Nanobody designs against the Eggerthia catenaformis DUF5067 domain-containing protein

A loop tyrosine, met by both the nanobody's framework and its CDR3, was the landmark of the site on the DUF5067 domain-containing protein from Eggerthia catenaformis. All structures and binding outcomes here were computed from each variant's predicted interface, and none was measured.

Target sequence: MKKILLILAILLTVGCSSKDNVKSEETYSLKEYHQIINKIQSGSVTPHKPYFQARLFYSSMNNSYRYDLIIDKPKGTYKNIKCLSYSSYKKDSYHPSLGLFDTKQYSLKSNYIDKGKSYYKGISLSGLVTKKSPLKCYFEYTDDTNQRKHFIFEVNYET

Starting nanobody, numbered sequentially like the target: QVQLQESGGGLVQAGGSLRLSCAASGRTDSINLMGWFRKAPGKEREFVAAIVFGDGTTYYADSVKGRFAFSRDNAKNTVYLQMNSLKPEDTAVYYCVAESVYVDDDGRVDVIVYWGQGTQVTVSS

Modelled complex:
Amino acid sequence: MKKILLILAILLTVGCSSKDNVKSEETYSLKEYHQIINKIQSGSVTPHKPYFQARLFYSSMNNSYRYDLIIDKPKGTYKNIKCLSYSSYKKDSYHPSLGLFDTKQYSLKSNYIDKGKSYYKGISLSGLVTKKSPLKCYFEYTDDTNQRKHFIFEVNYET
Amino acid sequence: QVQLQESGGGLVQAGGSLRLSCAASGRTDSINLMGWFRKAPGKEREFVAAIVFGDGTTYYADSVKGRFAFSRDNAKNTVYLQMNSLKPEDTAVYYCVAESVYVDDDGRVDVIVYWGQGTQVTVSS
């Protein structure tokens, strides 16, 4: 992270256009997606109390299931979220994500909604799987002290 | 509420070229990213290429860099994958994918991945 920020600062001071700024961000976003997948697959699950409500629902479809992972009712402030929902039984290769490939920012804050400042009520990620199972979710954010933090948690589905 | 239709697959000799198309319809204004994945027999589905709609950044799997070119027709909500210098190992069903990000009436951010039905590409030696 620190080395990437330094590289971006150098590019900005050389007067590089916003178009050419894409070089570092282009490779970083895809690299970051795969790094997140690797972290999830290594089994590094943080045994955390929920910082927010997370609910997982499955809907039956022909020979598959649609899941909906809902994250809302934040108990604190979570700025500039990067989030990915992961299933071992995915029908499709692409795992739903937020904040990895987007130029917009997404934030959650307790008892506060302001869409103009990118503070939303909650987040919902949907995907297709071959089998119902608990999901793993990677959640990264900036806290109130301006430090990036992340954790991986597991969500059991509602019955 | 996004439908994806792939076309342009077929049989081609090694070293040849094909151009895949994916037309998006429905609520296309929410599309954040479109891309291509492929599934070969006996292999897991793998990422091929993607384009981010906000800034036009393109991504390629290492196995296709320099041979495949991704492009977008903004006016038609259509993406193209130009596949050159094709190899037998490129044989697969190719799937168009779209990731939509939008805010509902309750202020919830919804992230939904849509998939096409796939188009077969076969590269003979």

That tyrosine was target Tyr94. Binder residues 107 to 111 paired backbone to backbone with target residues 121 to 126, while CDR1 and CDR2 gathered around target Phe101. Each mutant was built on the best design so far, called the template, and all changes were in the binder.

The first mutant was L33T+G107E+V113A. Binder Leu33 had touched target Phe101, Gly107 had bonded to the target's Lys121 backbone, and Val113 had rested on target Tyr94 and Pro96. One would expect this variant to bind far more weakly than the template. It could not be placed reliably, leaving the responsible change unknown.

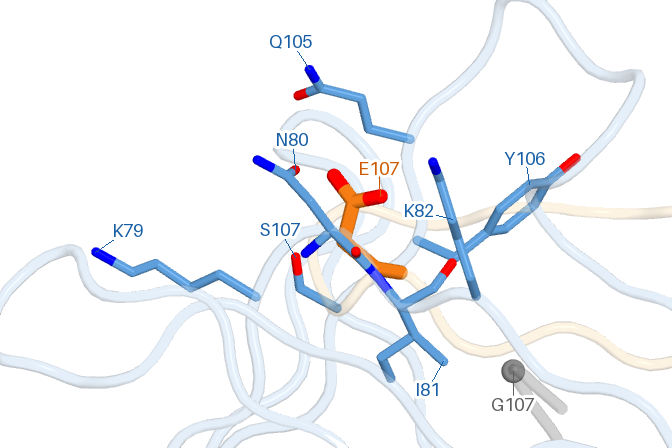
G107E overlaid on the earlier pose near target Lys82, Gln105 and Tyr106, with the old residue gray, the new one orange and the target blue. Only one of the repeated predictions is pictured each time, with dashes for its possible hydrogen bonds; the text goes by what most predictions agree on, which may be fewer bonds.

In D106G+R108Y+V113I, binder Asp106 had grazed target Lys121, and Val113 had met target Tyr94 and Pro96. Binder Arg108 had formed a salt bridge with target Asp72, close to the target's positive Arg55 and Lys121. The mutant was predicted to gain affinity and became the template. Tyr108 hydrogen-bonded to target Asp72 and lay against Ile70 and residues 121 to 123, while the other changes preserved their contacts. Relieving charge repulsion while still engaging Asp72 plausibly helped, although binder Arg45 lost its salt bridge to target Asp92.

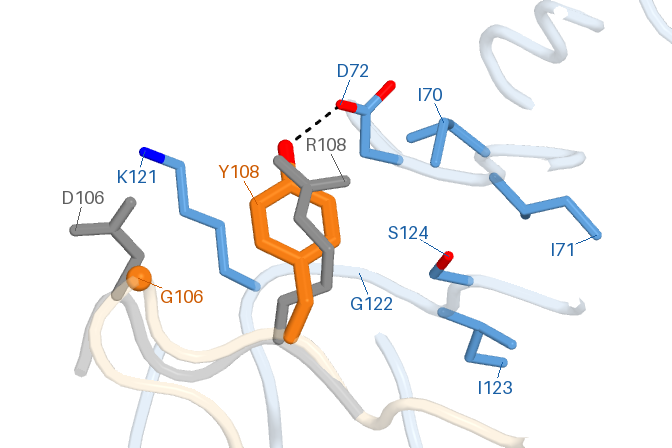
R108Y+D106G with target Ile70, Asp72 and Lys121.

Next came V52F+T57E+I112L. Binder Val52 had touched target Phe101, Thr57 had no steady partner in this template, and Ile112 had brushed target Arg66 and Ser126. The binder was now expected to engage the target less readily. Phe52 still met target Phe101 and Leu112 settled against Ser126, but the pose moved, losing packing on target Ser29, Leu30 and Asp102. The larger ring may have displaced the binder.

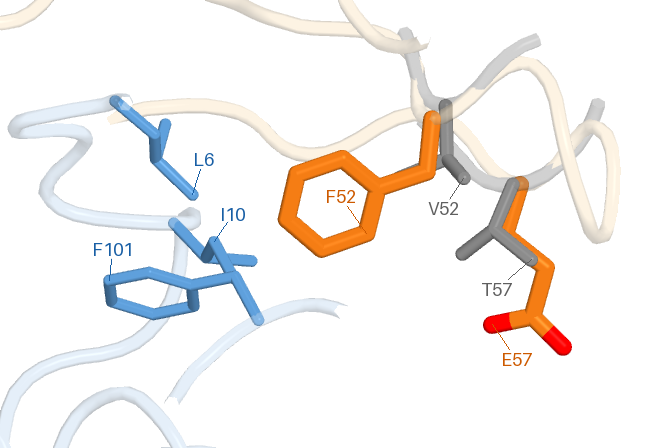
V52F+T57E with target Leu6, Ile10 and Phe101, the old binder overlaid on the new pose.

D104M+G106Y+I112P replaced binder residues that had only skimmed the target: Asp104 at Lys115, Gly106 at Lys121, and Ile112 at Arg66 and Ser126. Predicted binding was greatly impaired. Met104 and Tyr106 stayed peripheral, Pro112 had no steady partner, and the binder shifted. Proline may have distorted the paired strand, or tyrosine may have strained the preceding turn.

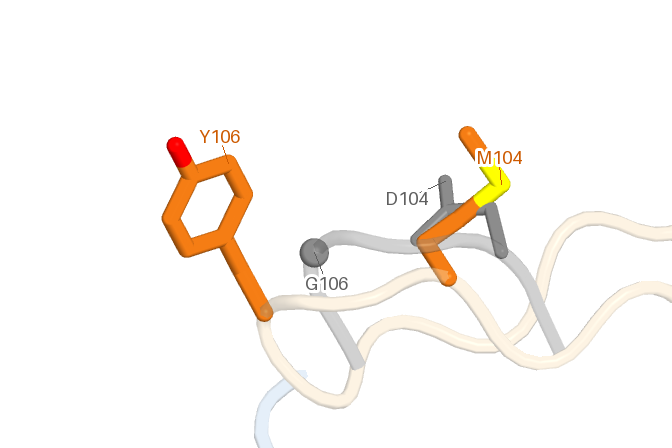
D104M+G106Y, with no target residue near enough to draw.

In Y59L+V103P, binder Tyr59 had bonded to the target's Tyr28 backbone and touched Ser29 and Leu30, while Val103 had met target Lys115 and Tyr120. Computed affinity roughly matched that of the template, which was retained. Leu59 kept target Leu30, Pro103 kept target Tyr120, and binder Asp104 gained a backbone hydrogen bond with target Lys115, perhaps offsetting the lost contacts.

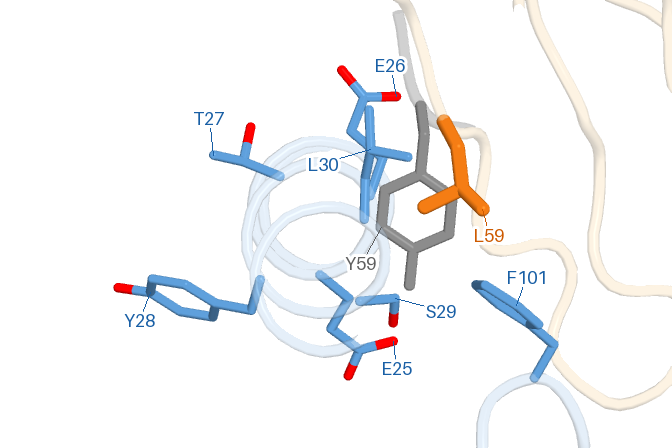
Y59L with target Tyr28, Ser29, Leu30 and Phe101.

D55T+V97I+G107P followed. Binder Asp55 and Val97 had grazed target Lys23 and Tyr94 respectively, and Gly107 had paired with target Lys121. The modelled interaction was about as favorable as before, and the template stood. In a shifted pose, Thr55 brushed target Thr103, Ile97 leaned on target Tyr94, and Pro107 packed against target Lys121 while keeping the backbone bond. The contacts did not explain why the added packing brought no gain.

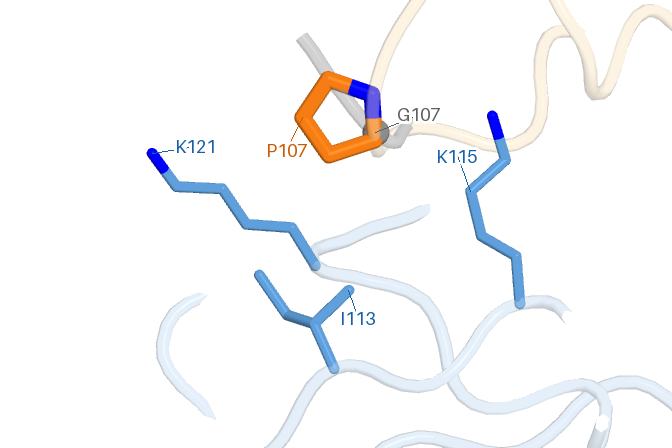
G107P with target Ile113, Lys115 and Lys121.

G107Y+V109F changed that same glycine along with binder Val109, which had nestled among target Leu98, Tyr106 and Tyr120 while pairing with Gly122 and Ser124. One would expect much weaker binding than the template's. No dependable pose emerged. Phenylalanine may have been too large for the valine's niche, though Tyr107 could also have contributed.

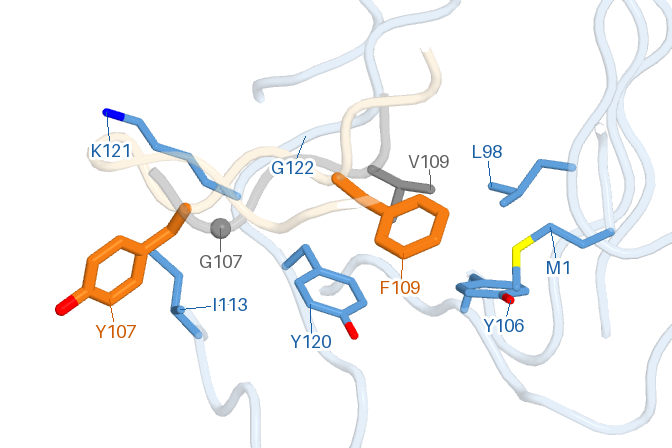
V109F+G107Y with target Leu98, Tyr106, Tyr120 and Lys121.

In Y59F+G107R, binder Tyr59 and Gly107 had bonded to the target backbone at Tyr28 and Lys121 respectively. The mutant was predicted to lose affinity. Phe59, lacking the hydroxyl, retained only target Ser29, and Arg107 kept its backbone bond but set a positive charge beside target Lys121. Since Leu59 had also given up the hydrogen bond without evident cost, repulsion seemed the likelier cause.

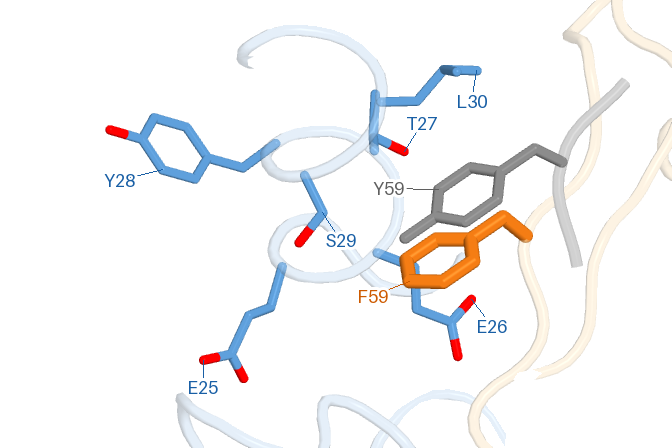
Y59F with target Tyr28, Ser29 and Leu30.

G106D+Y108D+I112S replaced two lightly engaged binder residues and Tyr108, the partner of target Ile70, Asp72 and residues 121 to 123. This binder was expected to engage far less readily, and its placement was uncertain. Removing the ring and putting a carboxylate beside target Asp72 offered a plausible explanation.

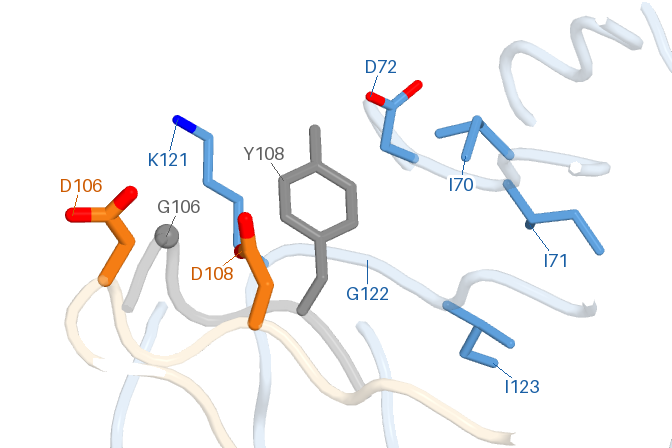
Y108D+G106D overlaid on the earlier pose, with target Ile70, Asp72 and Lys121.

In V52T+D110A+V111I, binder Val52 had touched target Phe101, Asp110 had skimmed target Ser124, and Val111 had sat against target Ser97, Leu98 and Leu125. Modelled binding was impaired. Ile111 kept the valine's packing and backbone bonds and Ala110 stayed marginal, but Thr52 lost target Phe101 and binder Phe37 lost target Tyr94. The bulkier isoleucine may have fitted less well, though no change was isolated.

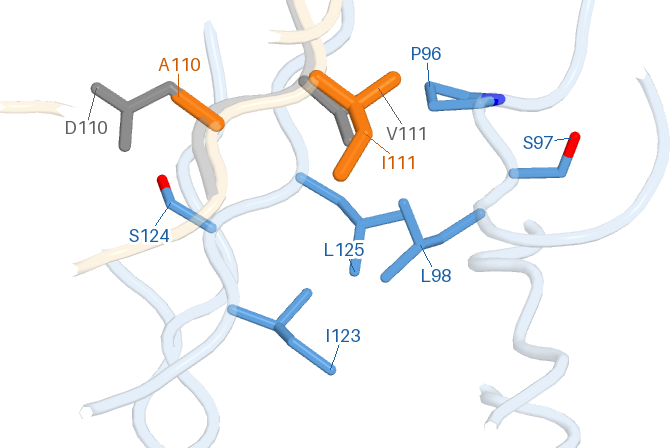
V111I+D110A with target Ser97, Leu98, Ser124 and Leu125.

N32S+V109Y altered binder Asn32, which had hydrogen-bonded to target Asp102, and Val109, which had faced target Leu98, Tyr106 and Tyr120. Predicted affinity fell far below the template's. There was no trustworthy pose, but the result echoed Phe109 and again suggested too little room for a ring.

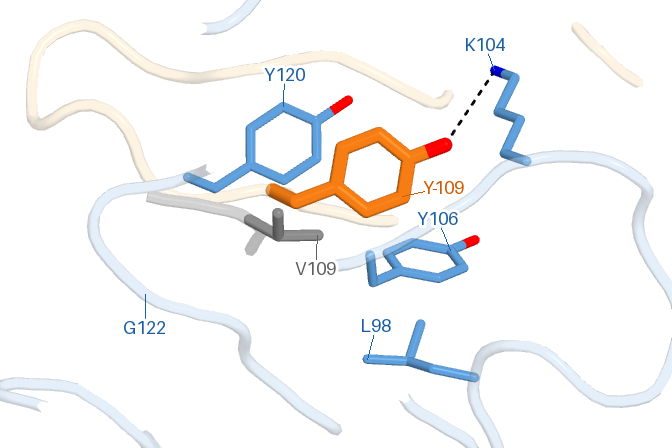
V109Y with target Leu98, Tyr106 and Tyr120.

Y108T+V109D replaced the binder's tyrosine beside target Asp72 and its valine beside target Leu98. Interaction was predicted to be strongly disfavored, and the binder could not be positioned with confidence. A charge in the valine's hydrophobic niche was probably costly, perhaps compounded by losing the neighboring ring.

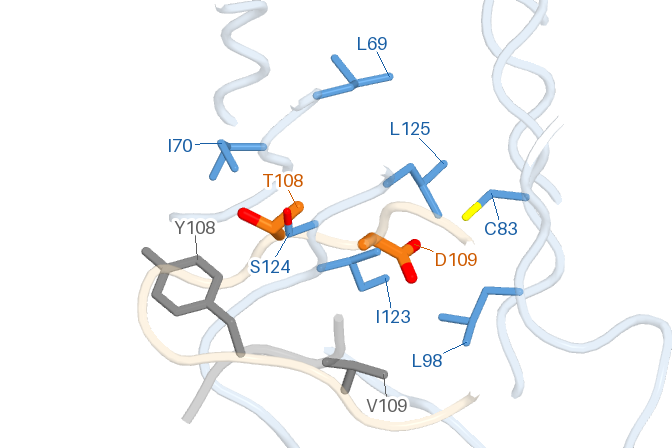
V109D+Y108T overlaid on the earlier pose, with target Ile70, Leu98 and Ile123.

In V52T+E99K+D110N, binder Val52 had met target Phe101, Glu99 had hydrogen-bonded to target Tyr94 and Ser97, and Asp110 had grazed target Ser124. One would expect this mutant to bind more tightly, and it became the template. Lys99 bonded to the target backbone at Ser97 and Leu100, Thr52 and Asn110 made only glancing contacts, and binder Tyr59 gained target Phe101. Lysine's amino group suits backbone carbonyls, making it the likeliest contributor, although removing the charge at 110 may also have mattered.

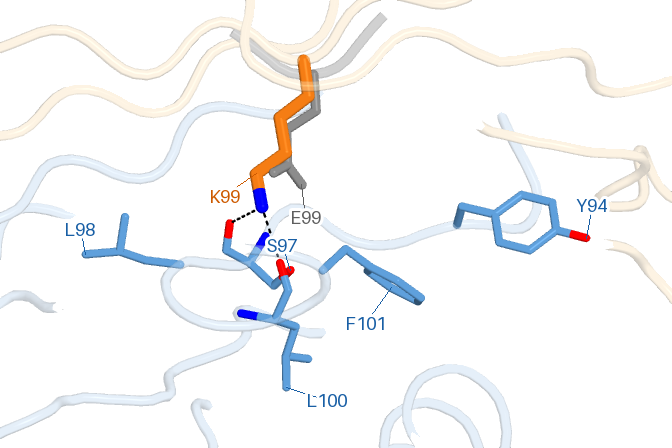
E99K with target Tyr94, Ser97 and Leu100.

T52S+G106Y+V111K came next. Binder Thr52 and Gly106 had brushed target Phe101 and Lys121, while Val111 had packed against target Ser97, Leu98 and Leu125 and paired with Ser124 and Ser126. The mutant was predicted to lose a great deal of affinity. The pose moved and Ser52 had no steady partner. Lys111 kept target Leu98 and reached the Leu100 backbone, but its strand pairing was gone, suggesting that a long, charged side chain did not suit this position.

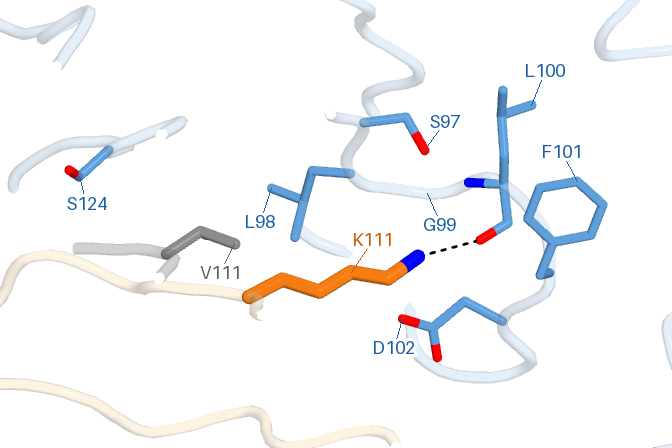
V111K with target Ser97, Leu98, Leu100 and Ser124.

In T57I+K99A+V103L, binder Thr57 had touched target Glu26, Lys99 had bonded to target Ser97 and Leu100, and Val103 had met target Lys115 and Tyr120. The binder was now expected to engage much less readily. In a shifted pose, Ile57 met target Gly15, Leu103 kept the valine's partners, and Ala99 merely grazed target Tyr94. Losing the lysine's hydrogen bonds was the most plausible cause.

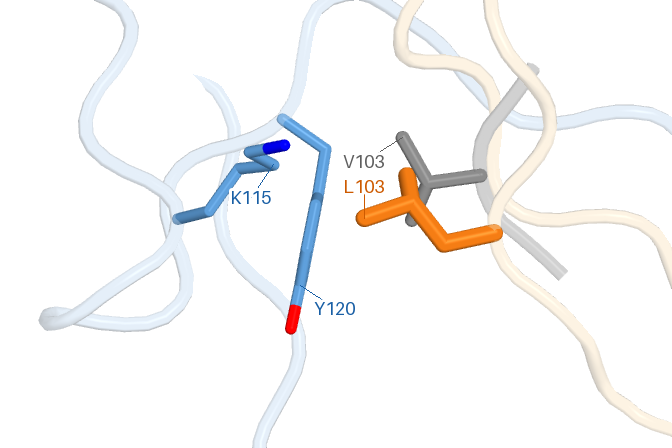
V103L with target Lys115 and Tyr120.

L33N+G56D changed binder Leu33, which had rested on target Phe101, and Gly56, which had no steady contact. Predicted binding improved, and both changes were kept. The pose adjusted, with Asn33 hydrogen-bonding to target Tyr94 and the Phe101 backbone, and binder Val97 and Trp115 closing onto that tyrosine. Asp56 found no lasting partner, so the asparagine probably mattered more.

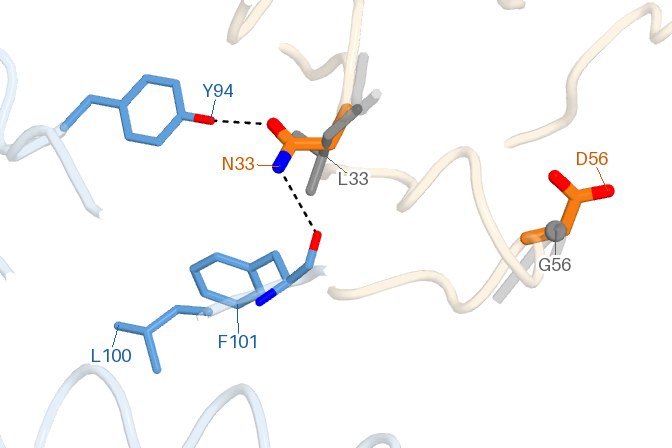
L33N+G56D with target Tyr94, Leu100 and Phe101.

This mutant was the best overall, carrying L33N+V52T+G56D+E99K+D106G+R108Y+D110N+V113I, and was predicted to bind far better than the starting nanobody.

Final sequence: QVQLQESGGGLVQAGGSLRLSCAASGRTDSINNMGWFRKAPGKEREFVAAITFGDDTTYYADSVKGRFAFSRDNAKNTVYLQMNSLKPEDTAVYYCVAKSVYVDDGGYVNVIIYWGQGTQVTVSS

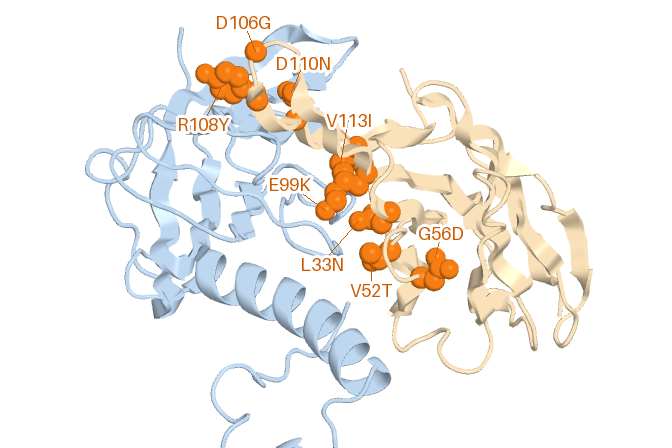
The final complex, with the target pale blue, the binder pale orange and the changed side chains as orange spheres.

The predictions favored a CDR3 strand paired with target residues 121 to 126, with compact hydrophobic valines at binder positions 109 and 111 against target Leu98. They also favored a neutral aromatic hydrogen-bond donor at binder 108 facing target Asp72, a lysine at 99 reaching the target's loop backbone, and an amide at 33 bridging target Tyr94 and Phe101. Binder Phe37, Val97, Ile113 and Trp115 supplied the hydrophobic packing around that tyrosine, and binder Tyr59 covered the target helix at Ser29 and Leu30.

The predictions argued against rings or a negative charge at binder 109, larger or charged residues at 111, aspartate or threonine at 108, and tyrosine at 106. At 107, glycine and proline appeared acceptable, whereas mutants with charged or aromatic residues fared worse. Because every mutant combined changes, each of these preferences remained an inference.